# Fitting a minibinder to a YbjN domain

Let's begin with the surface our binder covers. It is a stretch of β-strands, bordered by loops and a helix, on a YbjN domain-containing protein from Rhodobacterales. Exposed methionine, proline and aromatic side chains lie among arginines and acidic patches.

Here is the target: MALICAAPVAAQSADDILDGSDPGAILEIARGYGSAMLDVDGVGDPKISGRIDGQPYDVFFYGCDDGGRNCMSLQFTTWYIGTRPSAEVVSTWNDENRFGTAYIDRDGDLAVDMDVNLFGGVTRRNLDDTFDWWRVVLDEVRGDLVD

And here is our starting design, a helical minibinder of 77 residues: MLNIEYDLIFLYENIDDYDFTDEDKKEILEEIKKKLKQFEKDIDKIDKSDKKEAFLLYSQFFDSVDELIEKKLKEKR

Predicted complex (target, then binder):
Amino acid sequence: MALICAAPVAAQSADDILDGSDPGAILEIARGYGSAMLDVDGVGDPKISGRIDGQPYDVFFYGCDDGGRNCMSLQFTTWYIGTRPSAEVVSTWNDENRFGTAYIDRDGDLAVDMDVNLFGGVTRRNLDDTFDWWRVVLDEVRGDLVD
Amino acid sequence: MLNIEYDLIFLYENIDDYDFTDEDKKEILEEIKKKLKQFEKDIDKIDKSDKKEAFLLYSQFFDSVDELIEKKLKEKR
């Protein structure tokens, strides 16, 4: 008697190696933290746009080949329109906090980013933890710099 | 890389967490499709190299979907 219902199921493993060649897998991780959509940026590279705890953010893919594929790194970024802490406050925050970098952009708005290297691959567990650190960065920025 | 249909499926699955009826889910999906169609028109009008302008349009779309879901939850109560 054949076991038709017992076909092997390939589970996503925390130890699977991911990189920028699979933006869909990265999107699946992002969707564990809130709504997220996969799109392309102004030069045709992948981009994820999402929200965590109500704060919008983008994940830009960098180091891509001409077809927008095999990207080697990510940059998480967000903006707080109309928020302008002093340069001294921003500098102190950067000295006291890890992972994220805050700055005042050309328009005078607070921006925060976090660069992530993917070259050589990372485990799914590592990349999930990277998203959790981004959540922590966003929470700390809101409490410390935005109110 | 843009896959609007998969994004709608994701939003659909999250709706199940709110214990909506099948009729409510269908109504919510129809409204999300309208919002997505408008968003597509808006995003087509901008230069995507302006990262902040694109960021704001995505933020507005996500906010609009959240407001729809919140409205539907309050109507159940």

The binder's third helix lies across the strands, touching target M37, P56 and W79, while its first helix meets target R31 and S35. Nobody has measured binding here; every structure and outcome comes from a prediction model. Each trial mutates the best design so far, which we'll call the incumbent, and is compared with it.

## Trial 1: K48R

We start in a binder loop, where K48 forms a salt bridge with target D39 and a hydrogen bond to the backbone of target V40. Suppose we make it arginine.

The calculation favors the mutation, and K48R enters the incumbent. Arginine keeps both interactions and also rests against target V40 and D41. Elsewhere, binder L2 reaches target M37, and binder S59 gains a backbone hydrogen bond with target R51. The broad guanidinium group probably offers more surface while preserving the charge.

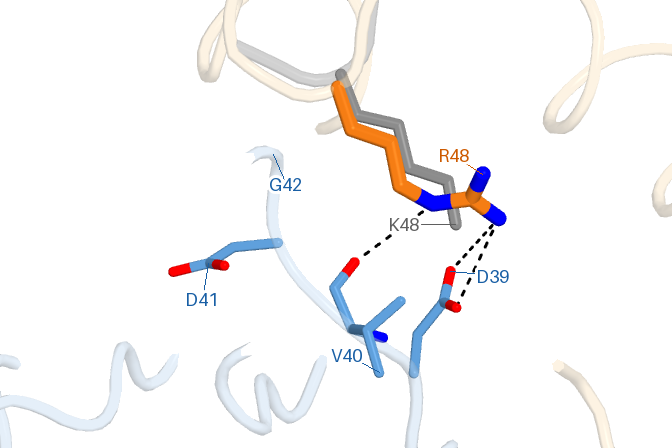
K48R beside target D39, V40 and D41, with the old side chain in gray, the new one in orange and target residues in blue. Dashes in these pictures mark polar contacts in a single prediction; the description keeps to bonds found in a majority of the models.

## Trial 2: F55R + D63W

Now to the third helix. Binder F55 sits against target P56, Y57, T78 and W79, and binder D63 pairs with target R51.

This variant ranks far lower, and we keep the incumbent. The model cannot place the binder reliably, so we have no new contacts to read. Putting a charge on a largely nonpolar patch could be responsible, as could removing a salt bridge.

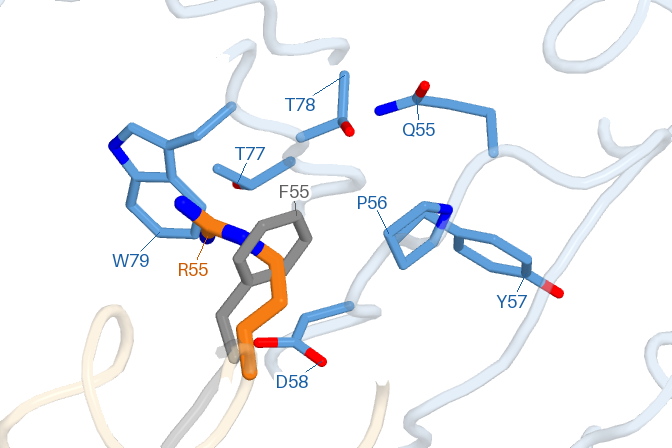
F55R, superimposed on the earlier design's pose, near target P56, Y57, T78 and W79.

## Trial 3: Y58Q

On the same helix, binder Y58 lies over target M37, D39 and S49 and hydrogen-bonds to that aspartate. Glutamine offers a polar tip without the ring.

The modelled interface deteriorates, so tyrosine stays. Q58 actually hydrogen-bonds to target D39, K47 and S49, but it no longer packs against D39, and binder L2 and R48 lose some packing too. It seems that extra hydrogen bonds, which must compete with water, do not make up for the ring.

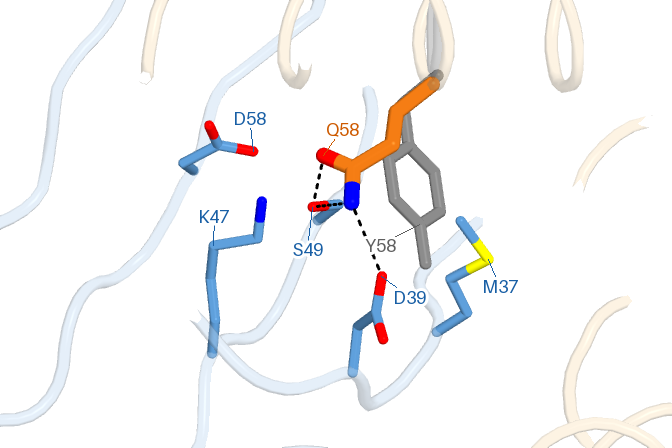
Y58Q among target M37, D39, K47 and S49.

## Trial 4: F55W + D66Y

Here we enlarge binder F55, on the target's P56 and W79 patch, and replace binder D66, another third-helix salt-bridge partner of target R51.

The pair is strongly disfavored, and neither is kept. W55 hydrogen-bonds to the backbone of target P56 and reaches D58 and I81, but leaves T78. Y66 leans on target R51 and hydrogen-bonds to target S35. The lost salt bridge may outweigh these gains, or the larger ring may unsettle the helix; we can't separate the two.

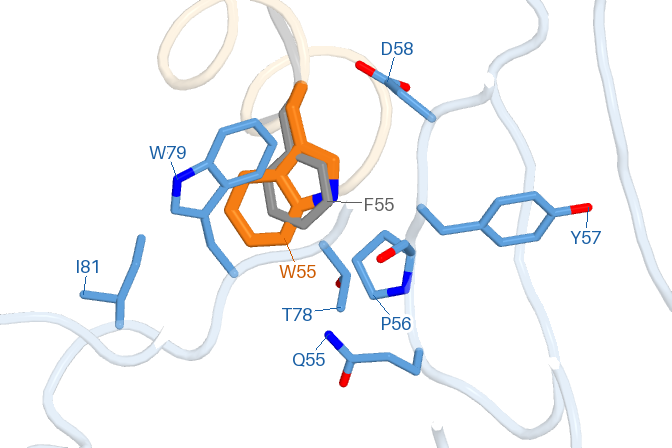
F55W with target P56, Y57, D58, W79 and I81.

## Trial 5: K52R + F55E

Binder K52, early in the third helix, lies against target W79 and forms salt bridges with target D105, D107 and D109. It becomes arginine, while F55, which shares that tryptophan, becomes glutamate.

These mutations are expected to hurt badly, and we drop them. No dependable binding arrangement emerges. Arginine preserves the charge, so suspicion falls on placing a carboxylate on a nonpolar patch near acidic residues, though the trial doesn't isolate it.

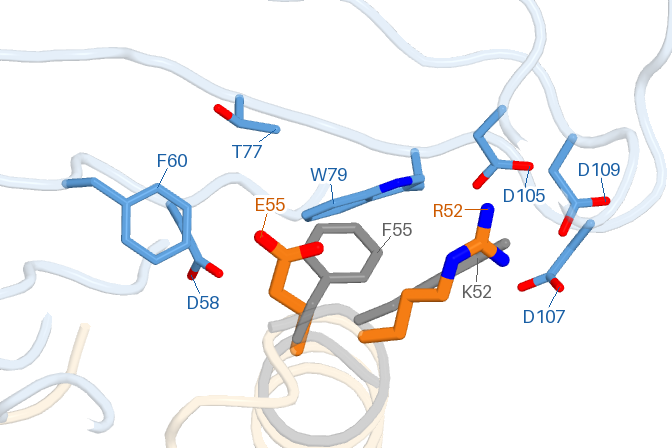
K52R + F55E, overlaid on the earlier design's pose, with target W79, D105, D107 and D109.

## Trial 6: L2F + K51R + F61R

Binder L2, in the opening loop, and F61, in the third helix, both touch target M37. Binder K51, also in that helix, contacts target F60 and W79 and hydrogen-bonds to target Y62.

The design falls far below the incumbent and is set aside. Again the binder's placement is uncertain. A charged arginine in place of a ring against methionine is a plausible cause, but either companion mutation could contribute.

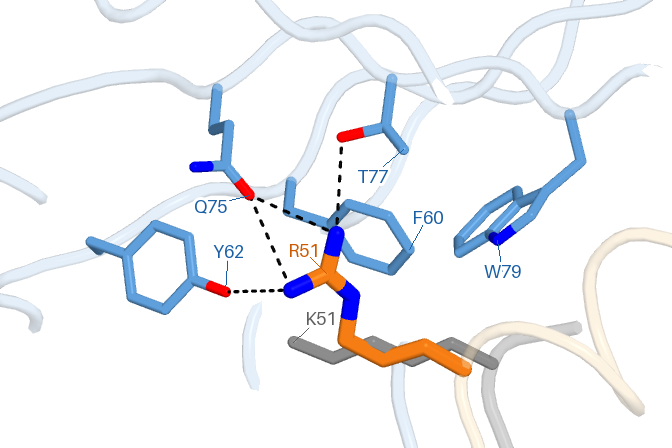
K51R near target F60, Y62 and W79.

## Trial 7: S49G + K51E

Binder S49 is a loop residue that just grazes target G42. We remove its side chain and reverse the charge of binder K51, beside target F60, Y62 and W79.

The modelled interface improves, and both mutations carry forward. G49 still grazes target G42, and E51 still lies against target F60 and W79. The hydrogen bond to target Y62 disappears, as does the one from binder R48 to target V40. So the contacts don't explain the gain; glycine may simply let the loop relax.

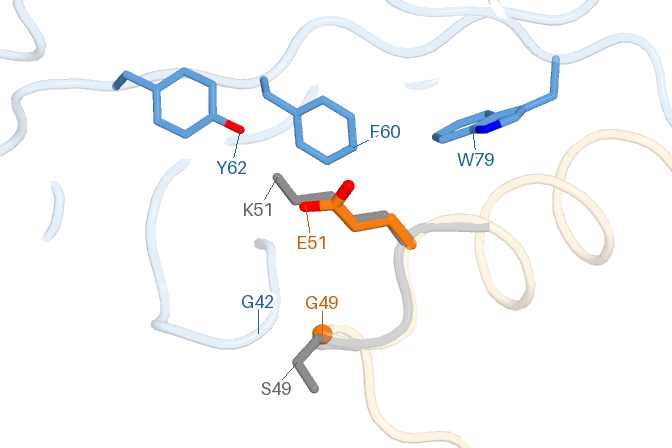
S49G + K51E with target G42, F60, Y62 and W79.

## Trial 8: F55M

This time binder F55 changes alone. Its ring, spanning target P56, Y57, T78 and W79, gives way to a flexible hydrophobic chain.

Methionine ranks lower, and phenylalanine remains. M55 holds on to target P56 and W79 but loses Y57 and T78, and new contacts from binder K52 and L56 to target I81 don't compensate. This suggests the patch rewards the ring's shape as well as its hydrophobicity.

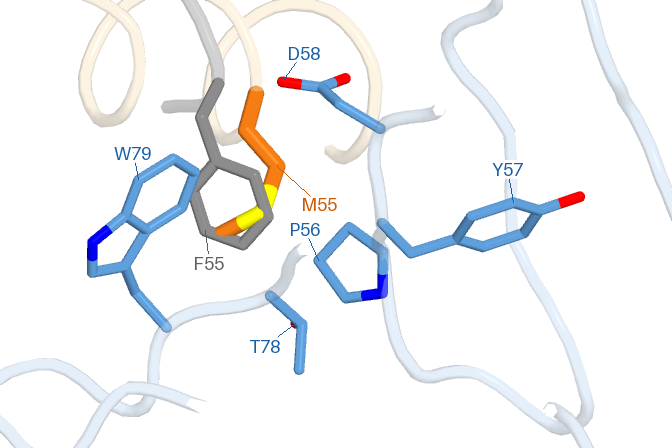
F55M beside target P56, Y57, T78 and W79.

## Trial 9: F10D + R48Y + F55P

Three parts of the binder change at once: first-helix F10, against target R31 and S35; loop residue R48, paired with target D39; and F55, on target P56 and W79.

The calculation disfavors this heavily, leaving the incumbent in place. The binder adopts another pose, where D10 and P55 make no consistent contact and Y48 meets target R106. Several anchors have gone together, and proline probably distorts the helix as well.

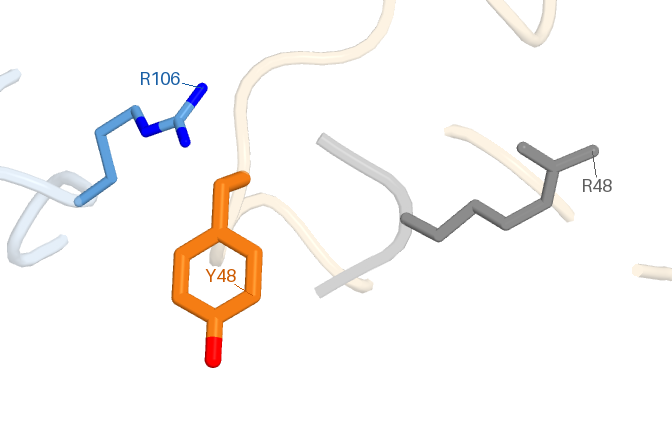
R48Y near target R106, with the old binder superimposed on the new pose.

## Trial 10: D7A + F10H

Let's stay with the first helix. Binder D7 forms a salt bridge with target R31 and touches M37, while binder F10 covers target R31 and S35.

Together these are expected to hurt, and the pair is discarded. A7 hardly reaches the target, whereas H10 retains the ring contacts and adds a hydrogen bond to target S35. The missing salt bridge looks like the more probable cost.

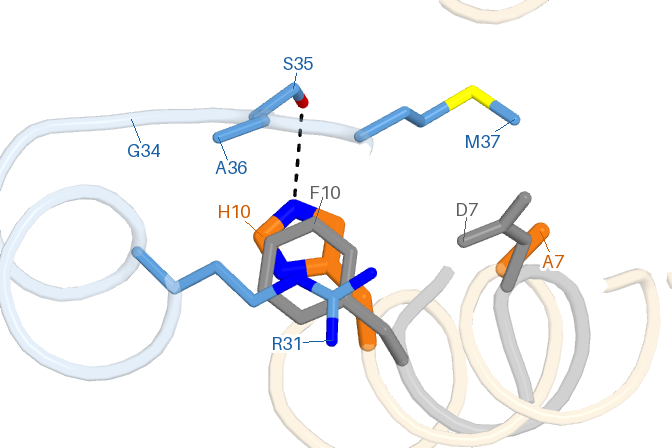
D7A + F10H with target R31, S35 and M37.

## Trial 11: Y6E + F10H + L56M

Binder Y6, in the first helix, rests on target L27. We mutate it along with F10, next to target R31 and S35, and third-helix L56, which only brushes target I81.

This combination ranks higher and becomes the incumbent. E6 forms a salt bridge with target R31, despite sitting near the like-charged target E28. H10 keeps the ring contacts and hydrogen-bonds to the backbone of target A36, and M56 settles against target I81.

Notice that F10H has now appeared in both a loss and a gain. Here target R31 gains an acidic partner, where before it lost one. That may explain the difference, although no single mutation can claim the credit.

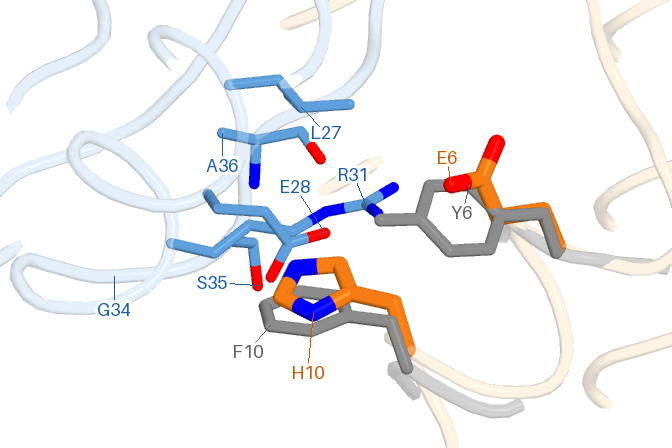
Y6E + F10H among target L27, E28, R31, S35 and A36.

## Trial 12: I15L + S59A + Q60A

Binder I15, in the first helix, and Q60, in the third, have no lasting contact with the target. Binder S59 touches target P56.

The ranking is essentially unchanged, so the incumbent stands. A59 still touches target P56, L15 and A60 stay out of the interface, and binder N14 picks up a hydrogen bond to target S35. The serine hydroxyl appears dispensable in this setting.

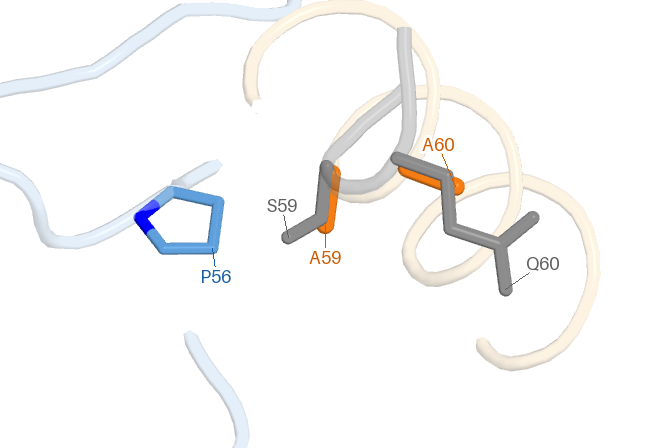
S59A + Q60A shown with target P56.

## Trial 13: M1G + L11F

At the binder's tip, M1 skims target L38, D39 and V40. First-helix L11 makes similarly faint contact with target S35 and M37.

The calculation has no real preference, and neither mutation is adopted. G1 remains marginal, F11 now packs against target M37, and binder H10 gains a hydrogen bond to target R31. Added contacts, then, need not raise a design's rank.

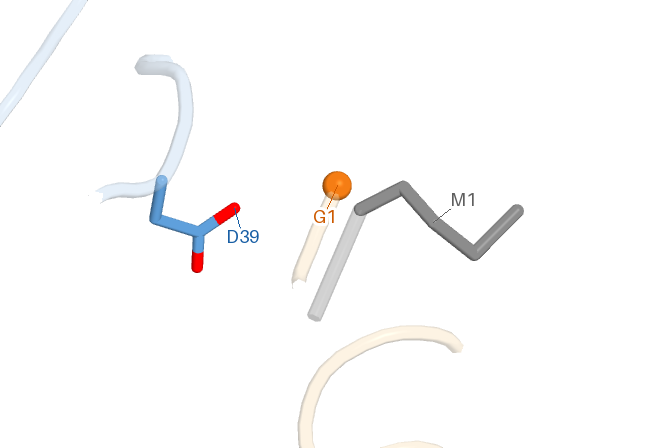
M1G near target D39.

## Trial 14: F62I

Back on the third helix, binder F62 lies across target S35, M37, S49, G50 and R51, with a backbone hydrogen bond to that arginine. Isoleucine is also hydrophobic, but smaller and branched.

The modelled interface deteriorates sharply, and we retain F62. Of those partners, I62 touches only R51, and the binder shifts, with its E51 now pairing with target K47. A flat ring probably fits over the shallow surface around target G50 in a way a branched chain cannot.

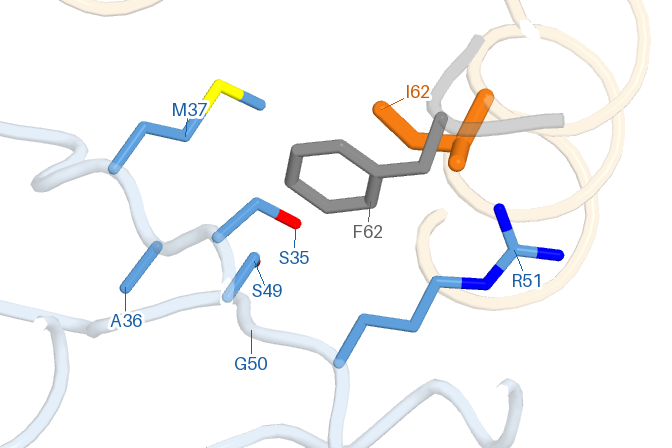
F62I with target S35, M37, S49, G50 and R51.

## Trial 15: F55I + S59F + F62W

These binder positions run along one face of the third helix. F55 and S59 share target P56, and F62 covers the area around target G50.

The result ranks far below the incumbent and goes no further. The binder sits differently, and none of the new side chains keeps hold of the target. Although all are hydrophobic, redistributing their bulk likely spoils the fit.

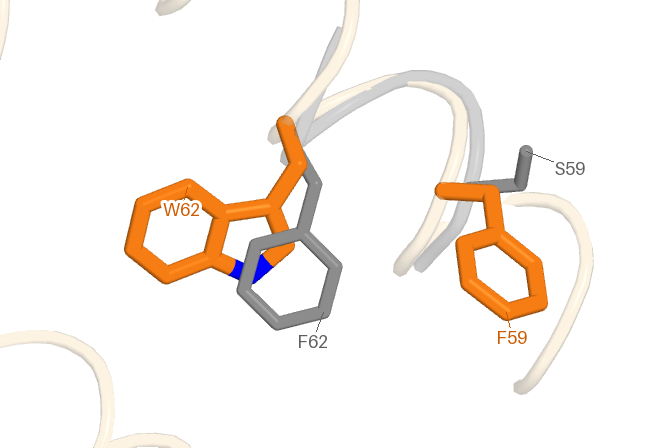
S59F + F62W, with the old binder overlaid on the new pose and no target residue near enough to draw.

## Trial 16: H10W + L36F

Binder H10 contacts target R31 and S35 and hydrogen-bonds to the backbone of target A36. Binder L36, in the second helix, touches target M37. Both grow larger.

The calculation disfavors the pair, so the incumbent holds. Both new rings keep their packing partners, but the hydrogen bond goes, along with binder E6's salt bridge to target R31 and binder L2's contact with target M37. The extra bulk may be displacing its neighbors.

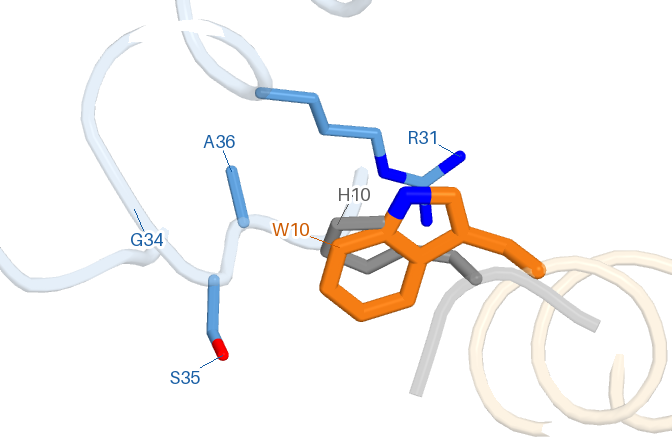
H10W beside target R31, S35 and A36.

## What this target wants

Our best design is the one from trial 11, carrying Y6E + F10H + K48R + S49G + K51E + L56M. It ranks far above the start, and its interface is predicted with confidence.

Here is its sequence: MLNIEEDLIHLYENIDDYDFTDEDKKEILEEIKKKLKQFEKDIDKIDRGDEKEAFMLYSQFFDSVDELIEKKLKEKR

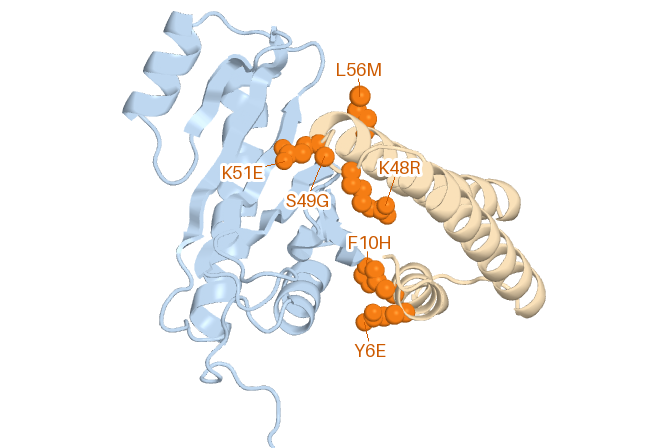
The final complex, with the target in pale blue, the binder in pale orange and side chains that differ from the start as orange spheres.

So what should we take away? The predictions favor an aromatic face on the binder's third helix: F55 on target P56 and W79, Y58 over target M37 and D39, and F62 across target G50. Each ranks above the nonaromatic replacement tried on its own, with the largest gap at position 62. Binder L2, L36, F39 and F61 add hydrophobic cover around target M37.

Around that core, the favored design mostly matches charges. Binder E6 and D7 meet target R31, binder D63 and D66 meet target R51, and binder K52 faces target D105, D107 and D109. Arginine at binder position 48, against target D39, is the only improvement traced to a single mutation; binder E6, H10, G49, E51 and M56 are supported only in combination.

Finally, the predictions argue against combinations that remove salt bridges, put charge or proline into the aromatic face, or crowd larger rings into occupied sites. They favor leaving the central rings in place and refining the rim around them.